The target was a thermonuclease family protein from Comamonadaceae, possibly a single domain of it: MISALLVCMVIGIHDGDSFLARCGPPGDMRERELRVHGIDAPERYQSFSDTSRSSLAALCLNVPAHIRPIETDRYGRSIAQVECRGRDVARHQVARGMAWVYTRYADTRPDLPPLQAQARKSHAGLWAYSDPVPPWQWRHAQAHAR

The starting design was a 64-residue minibinder: MTEKEKELLRLAKEYGKELEDLVKNFLKNKELIEDADESFEEFINWYAEMADKKLKKSFKKILE

Backbone model:
Amino acid sequence: MISALLVCMVIGIHDGDSFLARCGPPGDMRERELRVHGIDAPERYQSFSDTSRSSLAALCLNVPAHIRPIETDRYGRSIAQVECRGRDVARHQVARGMAWVYTRYADTRPDLPPLQAQARKSHAGLWAYSDPVPPWQWRHAQAHAR
Amino acid sequence: MTEKEKELLRLAKEYGKELEDLVKNFLKNKELIEDADESFEEFINWYAEMADKKLKKSFKKILE
């Protein structure tokens, strides 16, 4: 009835919201580039990037993940709901202040904005710094600085 | 590598390239992540269950 979740082994972490995994049935597992639906983590070379990445790695690296694909982006990457160690990754990263809620998807993930607000209030992760810059704003600034 | 890890890799190599590559990646990343052993054992059991119950028995013995 509900579409089957993909079972993946997480083999590499790129940043706090994206990773490389091998997914599918034994004997026919395929490499997939995954992005966690609903969140946006600090970019490489953006402040806090290493801490955010390490948080995802601690939860998911070398661990089986259960993945529900939602859409494929124009670069062929799967945007998905991800569960590692029995935990929803988007909630984990947001609650710890390791990623921003991506406002485009806030309506489909109404659980994430309250977690972000809680993280802000408690000064968790990103929110321990004054004026943290969202990754989409940082990316825009980097594209125009050249 | 420990003796247990050497045996795990040997068994994976005998079974097939896909499993060998997964075990190699696990061992490579092991220095980075504490407490991944239990999660990897869970994955191995799943892999064996889906692929070959004889393989599961062999891995269970090694992982004891």

The site on the target comprised strand residues V7, M9, I11, R22 and N62 to P64, a loop from G24 to M29, and a neighbouring patch that included R53, A57, L61 and R85. The binder faced it with its second and third helices. Every structure and binding effect described here was predicted by computation, and none was measured. Each candidate was built from the best design up to that point, called the baseline, and compared with it.

Candidate 1 carried N25D and F40I. Binder N25 had packed against target I11 and hydrogen-bonded to its backbone, while F40 had rested on target M9. The result was a large predicted loss. D25 only grazed target N62, and I40 made no lasting contact. Aspartate cannot donate a hydrogen bond as asparagine does, and isoleucine is smaller than phenylalanine, so either swap could have contributed.

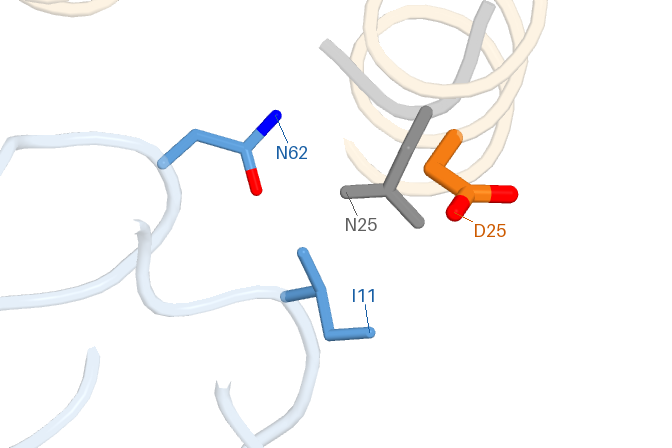
N25D is shown near target I11 and N62, with the old side chain gray, the new one orange and target residues blue. Here and below, any dashes link polar atoms that lie close in one sampled model; the description keeps to bonds found in a majority of the models.

Candidate 2 combined L27I, at a position with no steady target contact, with S39A, where serine had packed against target V63. The pair was predicted to be advantageous and became the baseline. I27 stayed off the interface, and A39 lay lightly against target N62, V63 and R85. Alanine favors a helix more than serine does and may have suited the nonpolar V63, although the two swaps were not separated.

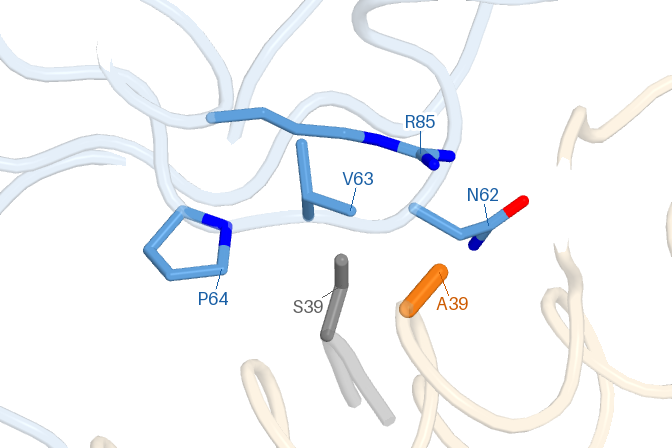
S39A is shown with target N62, V63, P64 and R85.

Candidate 3 introduced L32E, E38D and E42L. Binder L32 had packed on target L61 and E42 on target P64, whereas E38 had no regular partner. Predicted binding was essentially unchanged, and the baseline stood. E32 kept the L61 contact and added a salt bridge to target R53. L42 brushed target V63, P64 and R85, and D38 found no partner.

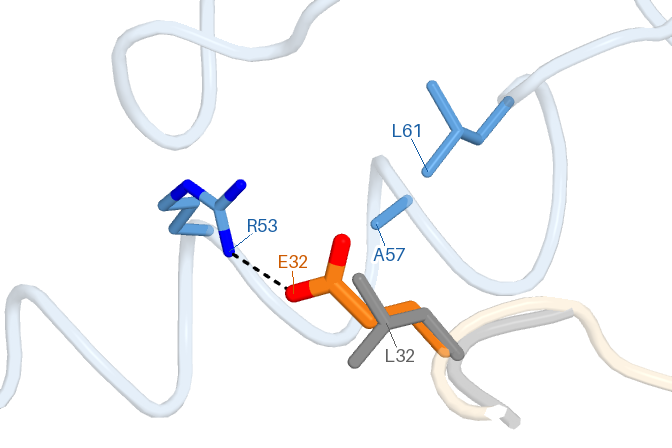
L32E is shown with target R53, A57 and L61.

Candidate 4 made L32E and E42L, replacing the same residues that had touched target L61 and P64, but left E38 in place. This gave a predicted gain, and both swaps were carried forward. E32 again paired with target R53 while lying against L61, L42 made the same light contacts, and E38 now formed a salt bridge with target R85. Only position 38 distinguished this candidate from the previous one, suggesting that the longer glutamate reached R85 more readily than aspartate.

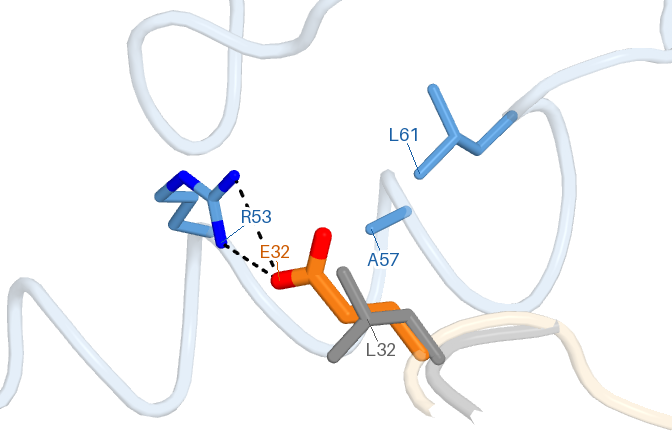
L32E is shown beside target R53, A57 and L61.

Candidate 5 paired I44V with M50Q. Binder I44 had no steady contact with the target, and M50 had packed on target P26. The swaps were predicted to be damaging and were dropped. Q50 still packed on P26 and V44 stayed off the interface, so the contacts did not explain the loss. The smaller valine may have weakened the binder's own packing.

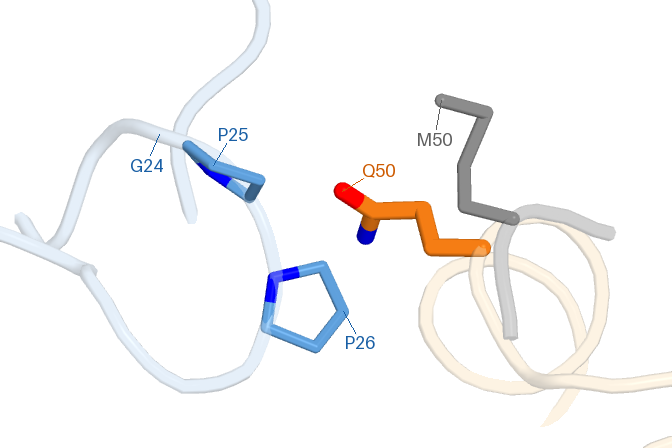
M50Q is shown with target G24, P25 and P26.

Candidate 6 contained E32K, E38A and A39I. The two binder glutamates had formed the salt bridges to target R53 and R85, and A39 had sat close to target N62, V63 and R85. A large predicted loss followed, and the binder could not be placed reliably on the target. Lysine would bring a positive charge toward R53, alanine could not pair with R85, and isoleucine might crowd position 39. Their separate effects were unknown.

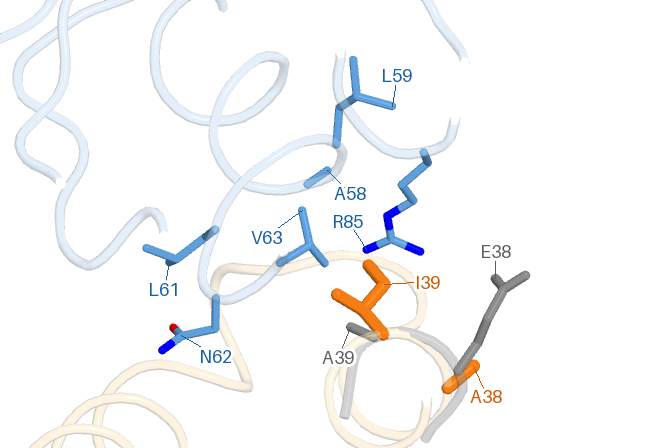
A39I and E38A are laid onto the earlier design's pose, near target L61, N62, V63 and R85.

Candidate 7 joined G16S, in a binder loop without target contacts, to E38D, which shortened the partner of target R85. Both were predicted to be tolerated, but neither was adopted. D38 lost the salt bridge, S16 made no contact, and binder E18 gained a salt bridge to target R22. The bond to R85 thus appeared dispensable here, perhaps because the new one offset it.

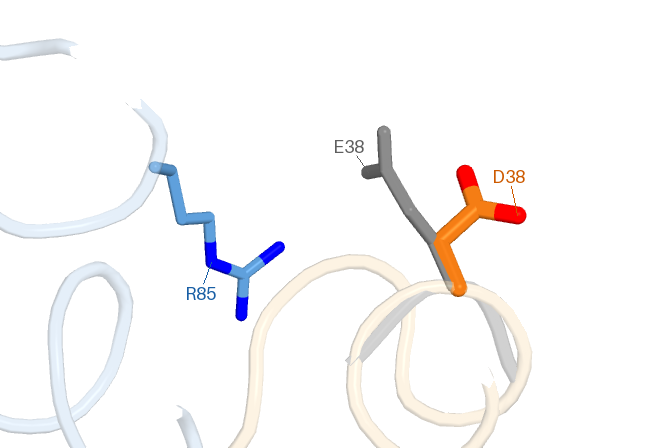
E38D is shown with target R85.

Candidate 8 carried E18I, A39G and Y47N. Binder E18 had hydrogen-bonded to the backbone of target G27, D28 and M29, Y47 had packed on target P26, and A39 had lightly touched target N62, V63 and R85. The set was predicted to be severely damaging and yielded no dependable model of the complex. Isoleucine cannot make those hydrogen bonds, asparagine lacks a ring to lay against proline, and glycine tends to destabilize helices. Any of these could have been responsible.

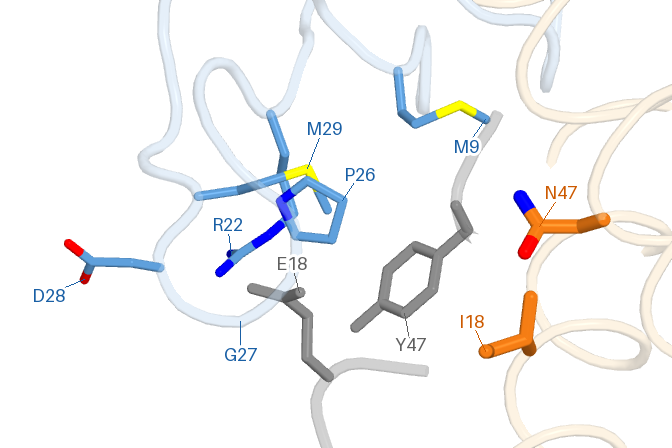
E18I and Y47N are laid onto the earlier design's pose, near target M9, R22 and P26 to M29.

Candidate 9 combined E38D and M50Q, altering the binder residues that met target R85 and P26. There was no appreciable predicted change, and the baseline was retained. This time D38 held the salt bridge to R85, so aspartate could reach it, though not consistently. Q50 still packed on P26, which hinted that I44V had been the costlier swap in candidate 5.

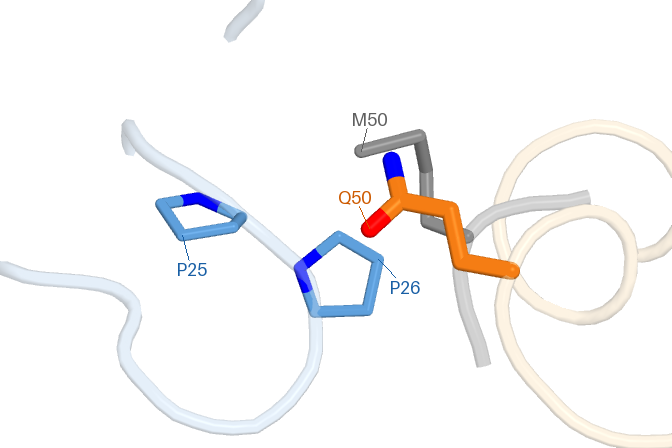
M50Q is shown with target P25 and P26.

Candidate 10 made three conservative swaps, L22I, F43Y and Y47F. In the baseline, these binder positions had packed on target M29, M9 and P26, respectively. The predicted loss was large, and no binding arrangement emerged with confidence. Branching near the backbone at position 22, an added hydroxyl at 43 or a missing one at 47 may have upset a close fit, but no single swap could be blamed.

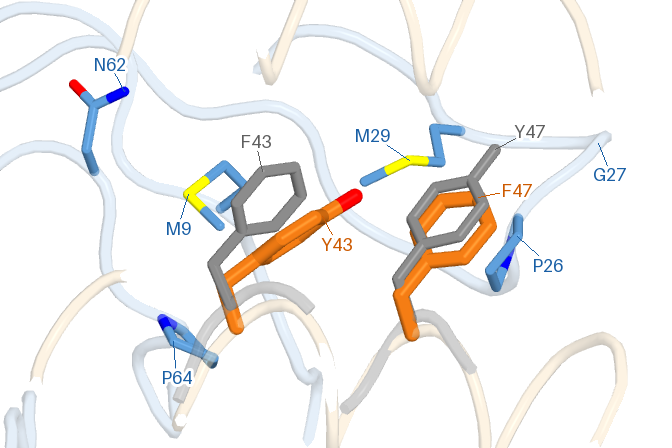
F43Y and Y47F are shown with target M9, P26, G27, M29, N62 and P64.

Candidate 11 paired N25D with A51L. Binder N25 had hydrogen-bonded to target N62 and the backbone of I11, while A51 had just reached target P26. This combination was predicted to be strongly damaging. L51 packed on P26, but D25 lost both hydrogen bonds and only skimmed I11 and N62. As N25D had now accompanied two large losses with different partners, the missing amide was the likeliest cause.

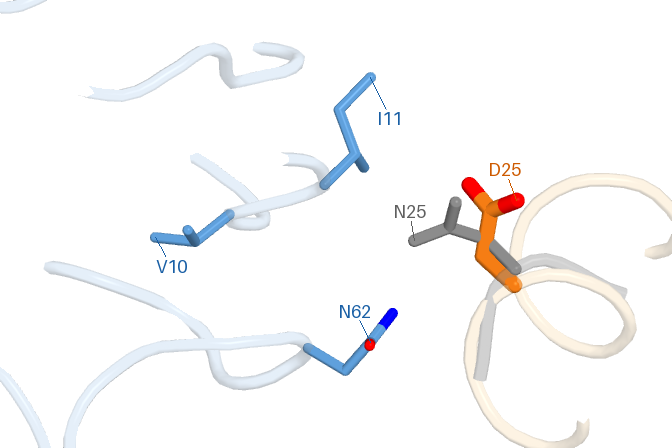
N25D is shown with target V10, I11 and N62.

Candidate 12 combined G16S, away from the interface, with M50Q, at the contact with target P26. The swaps were predicted to be tolerated and were not kept. Q50 again packed on P26, and binder E18 again paired with target R22. Glutamine, similar in length to methionine, seemed an adequate substitute, which further implicated I44V in the earlier loss.

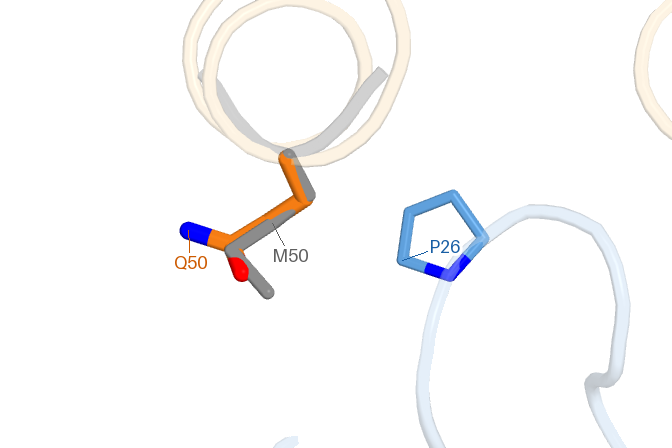
M50Q is shown with target P26.

Candidate 13 introduced E31D, A51S and F59L. Of the original binder residues, only A51 had touched the target, lightly at P26. The outcome was a predicted gain, and all three swaps entered the baseline. None of the new side chains made steady target contact. Elsewhere, binder L22 regained its packing on target R22, the F26 backbone bonded to target N62, and N29 bonded to the backbone of target I11. Binder N25 lost its bond to N62, and W46 its packing on target V7 and P26. The benefit was probably indirect, perhaps from a subtle reseating of the helices.

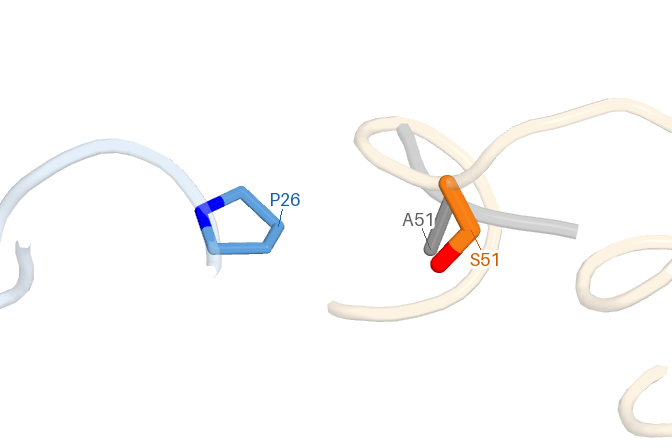
A51S is shown with target P26.

Candidate 14 carried A39G and M50S. Binder A39 had lain near target N62, V63 and R85, and M50 had packed on target P26 and M29. Together they produced a large predicted loss. G39 kept similar light contacts, but S50 reached only P26, and the contacts regained by binder L22, F26 and N29 disappeared. Glycine may have loosened the third helix, and serine may have been too short to cover the target loop.

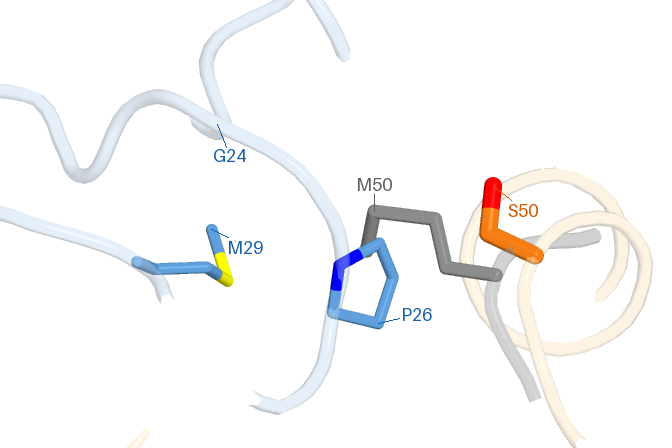
M50S is shown with target G24, P26 and M29.

Candidate 15 combined N29Y and A39L. Binder N29 had hydrogen-bonded to target N62 and the I11 backbone and packed on L61, while A39 had grazed target N62, V63 and R85. The pair was predicted to be highly damaging. The binder shifted, with Y29 packing on N62 and L39 on V63 and R85, and neither position 25 nor 29 still bonded to the I11 backbone. The bulkier side chains probably displaced the helices from their hydrogen-bonding partners.

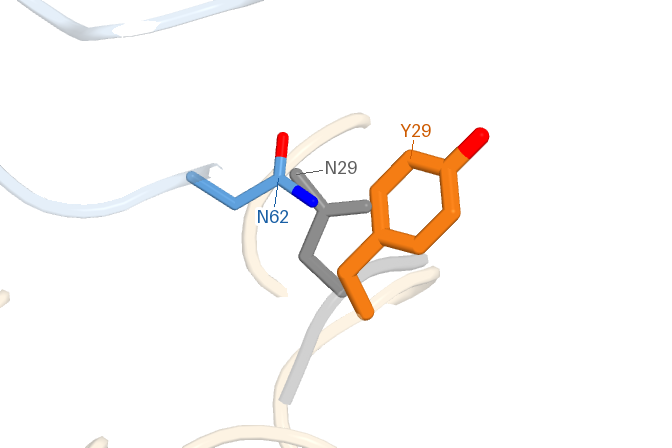
N29Y is shown near target N62, with the old binder laid onto the new pose.

Candidate 16 made E3K and A36K, in the binder's first and third helices, where neither residue had been in steady contact with the target. The predicted effect was neutral, and the baseline was kept. Neither lysine engaged the target, which probably explained why the added positive charge was tolerated.

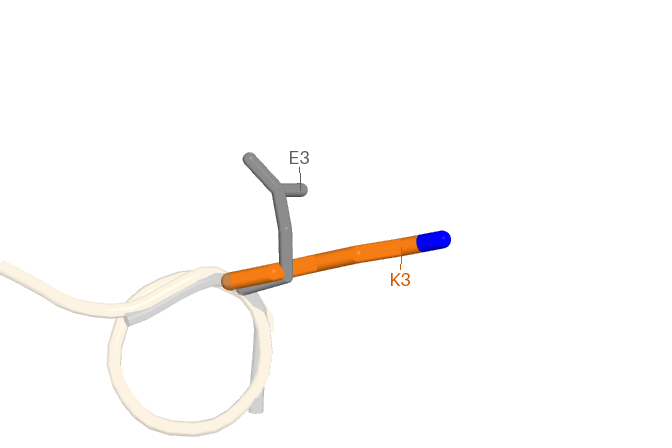
E3K is shown, with no target residue close enough to be drawn.

The best design overall was candidate 13, which carried L27I, E31D, L32E, S39A, E42L, A51S and F59L. It showed a large predicted gain over the start, and its interface was modelled with confidence.

Its sequence was: MTEKEKELLRLAKEYGKELEDLVKNFIKNKDEIEDADEAFELFINWYAEMSDKKLKKSLKKILE

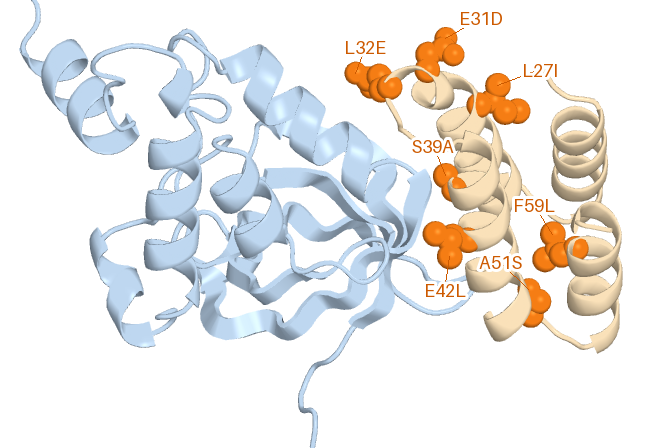
The final complex is shown with the target pale blue, the binder pale orange and the side chains that differ from the start as orange spheres.

The predictions favored a binder that met the target's exposed backbone with polar side chains: E18 at the G27 to M29 loop, and N25 and N29 at I11, with N29 also bonding to N62. They favored nonpolar and aromatic packing beside these bonds, with binder L22 on target R22 and M29, F26 on N62, L42 on V63 and P64, F43 and W46 on M9, and Y47 and M50 on P26 and M29. Position 50 also accepted glutamine. Glutamates at binder positions 32 and 38 suited target R53 and R85, although aspartate was sometimes tolerated at 38. Position 39 did best with alanine, as every candidate with glycine, isoleucine or leucine there showed a large predicted loss.

The predictions argued most consistently against aspartate at binder position 25. They also cautioned against lysine facing target R53, tyrosine at 29, serine at 50, removal of E18, and even conservative changes at 22, 43 and 47, though each of these was examined only alongside other swaps.